Side-chain swaps in a nanobody against an Ignavibacteria repeat protein

The target was a tetratricopeptide repeat protein from Ignavibacteria, possibly just one domain of it. The site lay mostly on helices, along with a short stretch of loop. All structures and binding outcomes here came from computation, and nothing was measured.

Target sequence: MFRNSNSPEELFDRFTDAIKLKINDLSLYKIFLANPALSIDEIKMFTGKLLKEMPDEHFQLSMWTAKIFENRQISYEFIENAIHYYEIAMQAKPNAHEPLLEMIKLYNMDLDLPHNKKILDLIDAYIPAVNFKSKIYFSLAELYKKTNNLDKAAKYLALGSKAAERENNNQ

Starting nanobody: EVQLQASGGGLVQAGGSLRLSCAASRSNYFPYTMGWYRQAPGKQRELVASITVLRSTKYPDSVKGRFAISRDNAENTVYLQMNSLKPEDTAVYYCNTRRLYGPEFWGQGTQVTVSS

Folding the sequences together gives this model.
Amino acid sequence: MFRNSNSPEELFDRFTDAIKLKINDLSLYKIFLANPALSIDEIKMFTGKLLKEMPDEHFQLSMWTAKIFENRQISYEFIENAIHYYEIAMQAKPNAHEPLLEMIKLYNMDLDLPHNKKILDLIDAYIPAVNFKSKIYFSLAELYKKTNNLDKAAKYLALGSKAAERENNNQ
Amino acid sequence: EVQLQASGGGLVQAGGSLRLSCAASRSNYFPYTMGWYRQAPGKQRELVASITVLRSTKYPDSVKGRFAISRDNAENTVYLQMNSLKPEDTAVYYCNTRRLYGPEFWGQGTQVTVSS
């Protein structure tokens, strides 16, 4: 339905029809949102409509939209939107570790960009509710190792090992 | 369906302090913004303090420097420290939570009365 169309007007019509028919097929909407003909504003508008129509699918939709922006890293605006939708995913499933892991992958290792600090601040804010904190701590340790901050790499490796012990004992 | 349980209100003399707290009833609920609003009889509900996940805060000039909002993300709880209270601060205080998408939630309120 959406995969083989590159016309913006045809895509909008097909999306509108699917919403009017109350089609509840998440895979259909994921294909629609991934269409490379969509602009940033269109992806955000359509994602917003789907979030309103499908409240039980907030985690999957926001993770998908974040990935679309991440994969199209044409500008820093795309990276900022990816972080934003990963944050929406965290609010939908605060115990999930996956959106924070994906945010860490957006950290720019070469340049001290403003979103680098934001990613770290968001991880600190959201990690208290995460079930598998060790996965986040180990990913941060690897980040700090690659950026040659060996003191922080050792700190997060230790935090990761301690969290992993608690997580294994609670399983 | 989130229930917000507010506490800490009461009667206090001018110049005194109170600390309000508000906890969400569900552990698997994580709001982006938590805040406090107040409503005096015959007046509209007004913002008193708000705080985001990253602890960015907002205060109206009427309470800035006297009130401090904080949040505990692990306990899903918001606090309002109210110092140097004035009779004008007398109101029912309501806590509020919002996510980036979805409905907002309100507590039932707690009375704060500041006597001269």
């Amino acid at each position: 339905m959406f995969r083989n169309s590159n016309s913006p007007e045809e895509l909008f019509d097909r999306f509108t029809d699917a919403i009017k028919l109350k089609i509840n097929d998440l895979s259909l909407y994921k294909i629609f949102l991934a269409n490379p003909a969509l602009s940033i504003d269109e992806i955000k508008m359509f994602t917003g409509k789907l979030l309103k129509e499908m409240p039980d699918e907030h985690f999957q939709l926001s993770m998908w939209t974040a990935k679309i922006f991440e994969n199209r890293q044409i500008s820093y605006e795309f990276i900022e939107n990816a972080i934003h939708y990963y944050e929406i995913a965290m609010q939908a499933k605060p115990n999930a570790h996956e959106p924070l892991l994906e945010m860490i992958k957006l950290y720019n290792m070469d340049l001290d960009l403003p979103h680098n600090k934001k990613i770290l601040d968001l991880i600190d804010a959201y990690i208290p509710a995460v079930n598998f904190k060790s996965k986040i701590y180990f990913s941060l340790a690897e980040l700090y190792k690659k950026t040659n901050n060996l003191d922080k790499a050792a700190k997060y490796l230790a935090l990761g090992s301690k969290a992993a012990e608690r997580e294994n004992n609670n399983q | 369906e989130v229930q917000l349980q507010a506490s800490g209100g009461g009667l206090v003399q001018a110049g005194g302090s109170l600390r309000l707290s508000c906890a969400a009833s569900r552990s698997n609920y994580f709001p982006y913004t938590m805040g406090w609003y107040r409503q005096a009889p015959g007046k509209q509900r007004e913002l008193v303090a708000s705080i985001t996940v990253l602890r960015s805060t907002k205060y109206p000039d009427s309470v800035k420097g006297r009130f401090a909002i904080s949040r505990d993300n692990a306990e899903n709880t918001v606090y309002l420290q109210m110092n140097s209270l004035k009779p004008e601060d007398t109101a029912v205080y309501y806590c509020n939570t919002r996510r980036l998408y979805g409905p907002e939630f309100w507590g039932q309120g707690t009375q704060v009365t500041v006597s001269s």

Residues are numbered sequentially along each chain, without an antibody numbering scheme. At the start, the binder's CDR1 faced target E87, P94 and Y126, CDR2 met D121, L122 and Y126, and CDR3 lay against L51, E87, I88 and Q91. Each step made one swap in the running best and was compared with it.

Step 1. With F30->L in CDR1, the binder was predicted to hold the target more firmly. Leucine kept both of phenylalanine's contacts, target P94 and Y126, and binder N28 gained a hydrogen bond to the target's N95 backbone. A smaller hydrophobic side chain may have let the loop settle closer. L30 was carried forward.

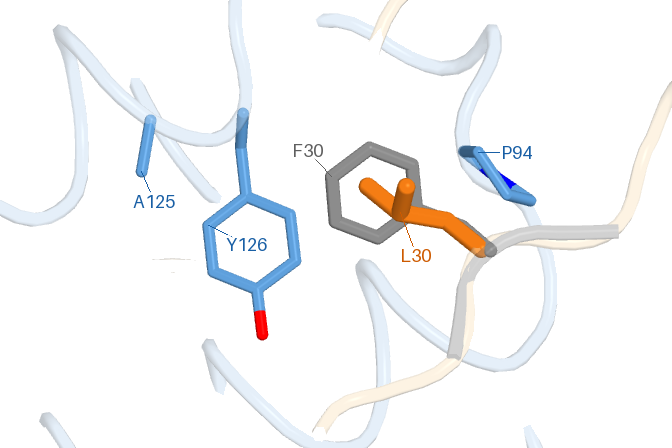
F30->L near target P94, A125 and Y126, with the old side chain gray, the new one orange and target residues blue. These views use one predicted model apiece and draw its polar contacts as dashes; the text follows the consensus of the predictions, so the two can differ.

Step 2. There was reason to expect that R99->L in CDR3 made binding much weaker. Arginine had rested against target Q91 and hydrogen-bonded to its backbone. Leucine's side chain cannot make that bond, and no reliable bound arrangement emerged. R99 stayed.

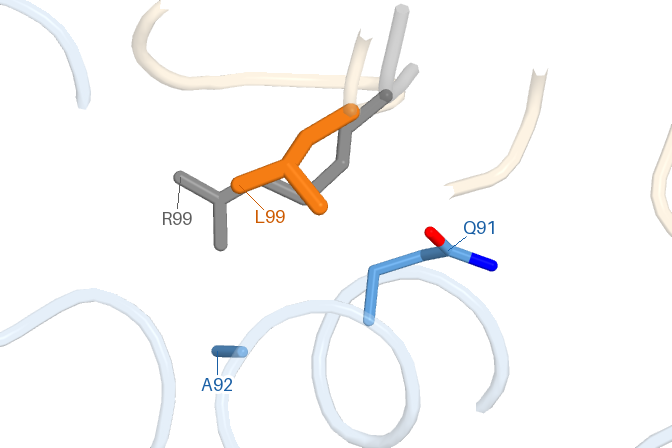
R99->L beside target Q91 and A92.

Step 3. The binder bearing Y29->D in CDR1 was predicted to stick far worse than the running best, and could not be placed with confidence. Tyrosine had only grazed target P94, so its contacts did not explain the loss. It may have supported the loop's shape, and it was kept.

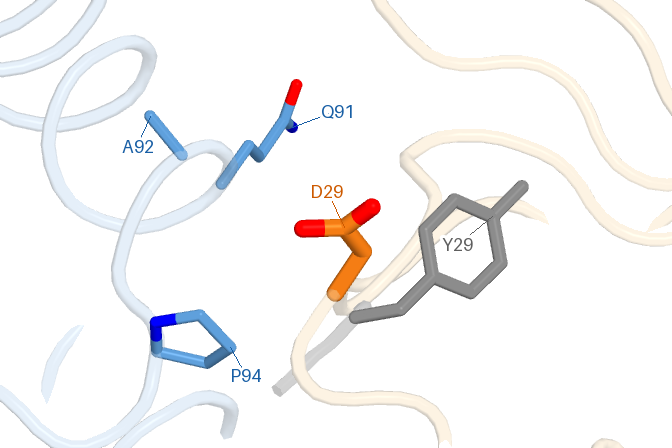
Y29->D near target Q91, A92 and P94.

Step 4. Once Y101->F was in CDR3, predicted affinity was much lower. Tyrosine had nestled against target L51 and I88, hydrophobic partners that should also suit phenylalanine, yet the variant gave no dependable complex. That pointed to a role for the hydroxyl, and Y101 remained.

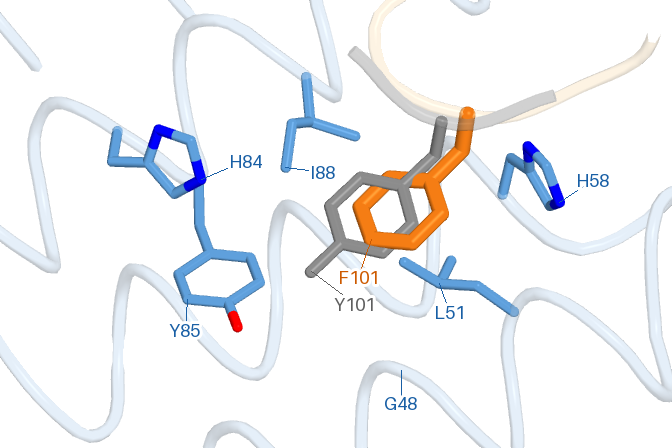
Y101->F among target G48, L51, H58, H84, Y85 and I88.

Step 5. For the CDR1 variant Y32->F, computed binding was far weaker than that of the running best, with no convincing placement on the target. Tyrosine had leaned on target E87, and a wholly nonpolar ring may have been a poor neighbor for that carboxylate. The swap was dropped.

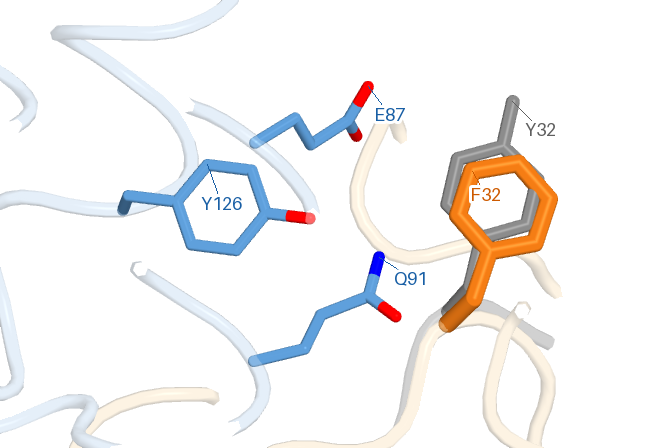
Y32->F near target E87, Q91 and Y126.

Step 6. The R99->M variant was predicted to bind less avidly than the running best. Methionine still lay against target Q91 but made no hydrogen bond to its backbone. A long, flexible chain apparently replaced only part of what arginine offered, so R99 stayed.

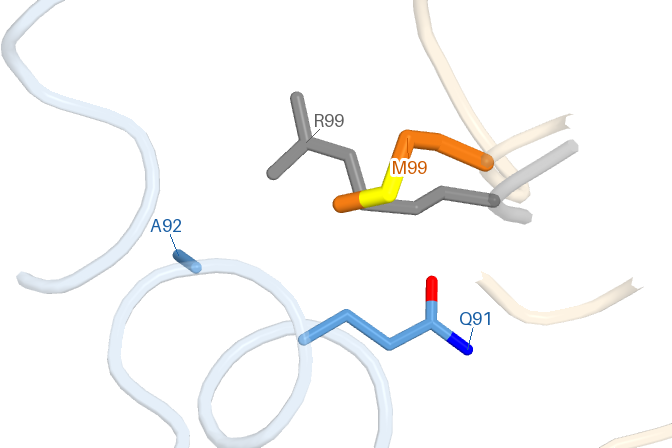
R99->M beside target Q91 and A92.

Step 7. With Y32->E, the modelled binder held the target more firmly. Glutamate made contact with target Q91, and binder L100 picked up target H84. The new carboxylate also sat close to target E87, a like-charge pairing that would normally be unfavorable, so the added contacts may have outweighed it. Together with step 5, this suggested that a polar tip mattered more here than a ring. E32 was carried forward.

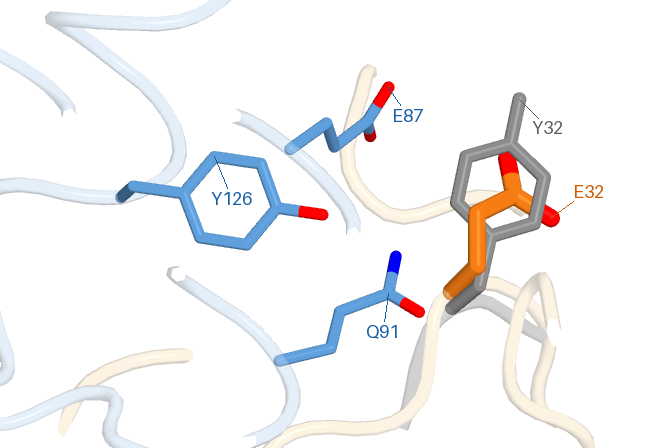
Y32->E near target E87, Q91 and Y126.

Step 8. R99->I was expected to make binding much weaker. Arginine had sat snugly against target Q91, which the shorter, branched isoleucine only brushed. Binder Y101 gained target I88, but binder N28 lost target K93 and P94, and binder L100 lost H84. The disturbance seemed to spread across both loops, and the swap was discarded.

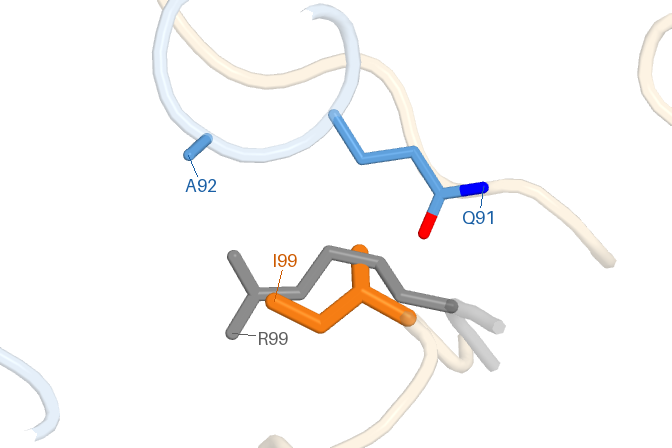
R99->I beside target Q91 and A92.

Step 9. The binder bearing L30->M was predicted to stick about as well as the running best. Methionine covered the same target P94 and Y126, so either aliphatic side chain seemed to suit this patch. Elsewhere, binder Y101 gained target I88 while losing H58 and its hydrogen bonds to the G48 and K52 backbones. L30 was retained.

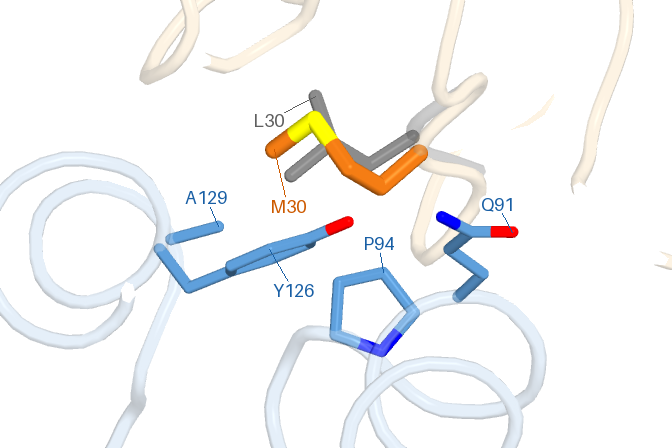
L30->M near target Q91, P94, Y126 and A129.

Step 10. Once L100->Y was in CDR3, predicted affinity was higher. Tyrosine kept leucine's contacts with target H84, E87, I88 and Q91, preserved the main-chain hydrogen bond to Q91, and added a hydrogen bond to E87. Binder Y101 gained target I88 but lost its bonds to the G48 and K52 backbones, and binder N28 eased away from target P94. Either the broader ring or its hydroxyl could have supplied the gain. Y100 was carried forward.

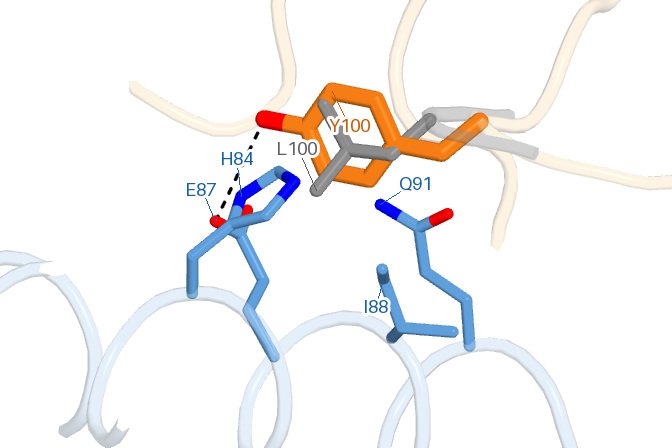
L100->Y against target H84, E87, I88 and Q91.

Step 11. For N28->R in CDR1, computed binding was weaker than that of the running best. Asparagine had lightly touched target P94 and N95, and arginine just as lightly touched A92 and P94. The longer, charged side chain found no firm partner, though such faint contacts did not explain the decline. N28 stayed.

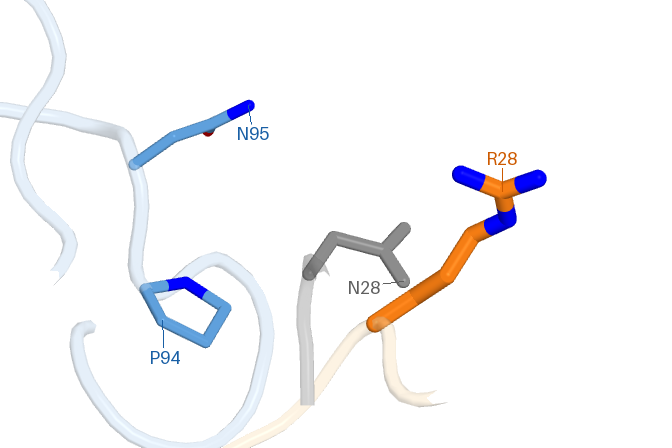
N28->R near target P94 and N95.

Step 12. The Y29->F variant was predicted to bind less avidly than the running best. Both rings only skimmed target P94, so the contacts again offered no explanation. Since aspartate had fared worse still, the ring and the hydroxyl may each have contributed. Y29 was kept.

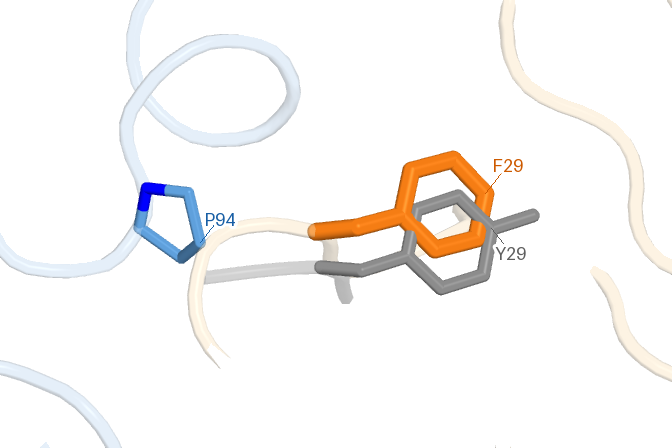
Y29->F near target P94.

Step 13. With R99->D, the binder was predicted to hold the target far less firmly, and no trustworthy complex emerged. Aspartate is short and acidic, and probably could not replace arginine's reach along target Q91 or its hydrogen bond to that backbone. The swap was dropped.

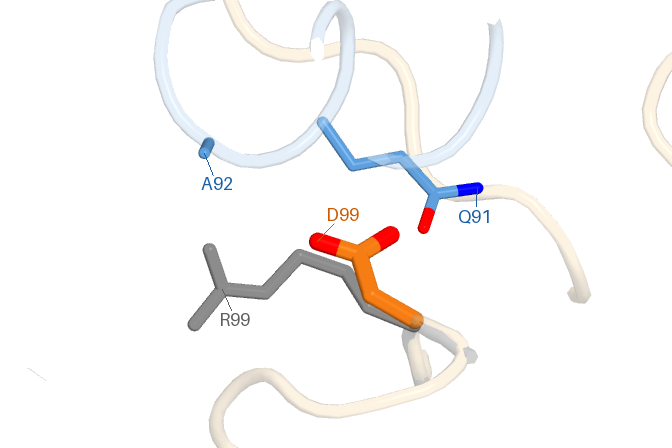
R99->D beside target Q91 and A92.

Step 14. There was reason to expect that R99->F made binding weaker. Phenylalanine lost the hydrogen bond and made only glancing contact with target Q91. However, binder Y29 came against target A92, and binder L30 formed a backbone-to-backbone hydrogen bond with Q91, which may have cushioned the loss. R99 remained.

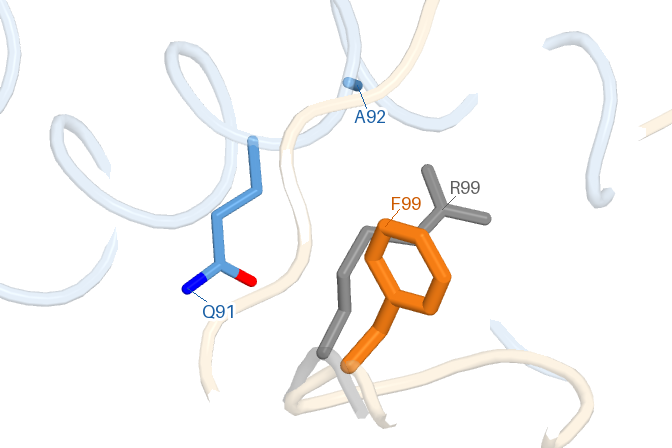
R99->F beside target Q91 and A92.

Step 15. The binder bearing Y100->F was predicted to stick about as well as the running best. Phenylalanine gave up the hydrogen bond to target E87 but kept the contacts with H84, E87, I88 and Q91 and the main-chain bond to Q91. This suggested that the ring, more than the hydroxyl, accounted for step 10. Y100 was retained.

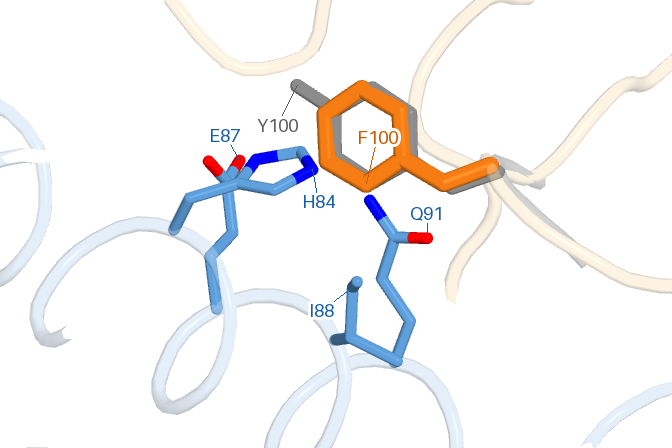
Y100->F against target H84, E87, I88 and Q91.

Step 16. Once Y100->V was in the sequence, predicted affinity was much lower. Only the main-chain hydrogen bond to target Q91 survived at this position. Valine was apparently too short to cover the H84, E87, I88 and Q91 surface that leucine and both rings had reached. The swap was discarded.

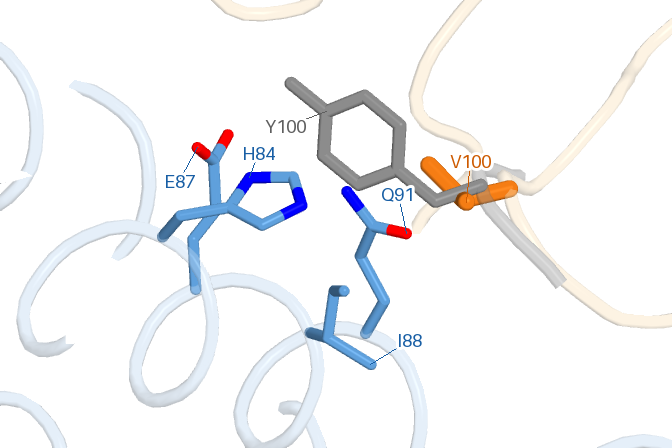
Y100->V near target H84, E87, I88 and Q91.

The best design overall was the one from step 10, carrying F30->L + Y32->E + L100->Y. It was predicted to bind far better than the starting nanobody, with moderate confidence in the modelled interface.

Final nanobody: EVQLQASGGGLVQAGGSLRLSCAASRSNYLPETMGWYRQAPGKQRELVASITVLRSTKYPDSVKGRFAISRDNAENTVYLQMNSLKPEDTAVYYCNTRRYYGPEFWGQGTQVTVSS

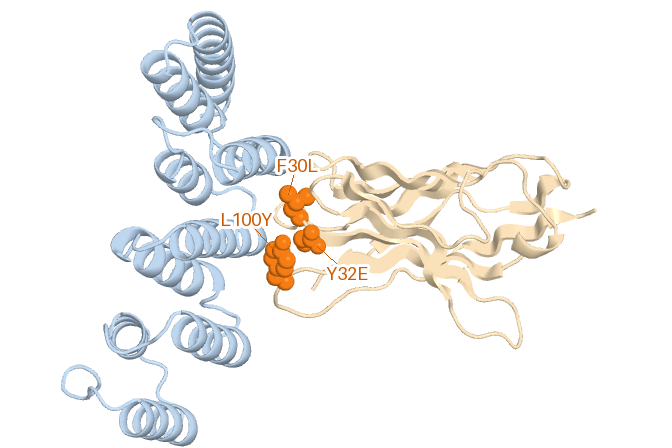
The final complex, with the target pale blue, the binder pale orange and side chains that differ from the start shown as orange spheres.

So what did this target want? The predictions favored a CDR3 fitted to the helical surface around target I88 and Q91. That meant arginine at binder position 99 to reach the Q91 backbone, an aromatic ring at 100 to cover H84, E87, I88 and Q91, and tyrosine at 101 against G48, L51 and I88. In CDR1, they favored leucine or methionine at 30 over target P94 and Y126, and a polar-tipped side chain at 32, with glutamate the best of those tried. Binder V53 on target Y126, binder L54 on D121 and L122, and the hydrogen bond from framework N73 to the target's A125 backbone completed the interface, though none was varied.

The predictions argued against hydrophobic or acidic replacements for binder R99, a side chain as small as valine at 100, and removing the hydroxyl from tyrosine at 29, 32 or 101. They also disfavored arginine at 28 and aspartate at 29, even though both positions sat at the fringe of the interface.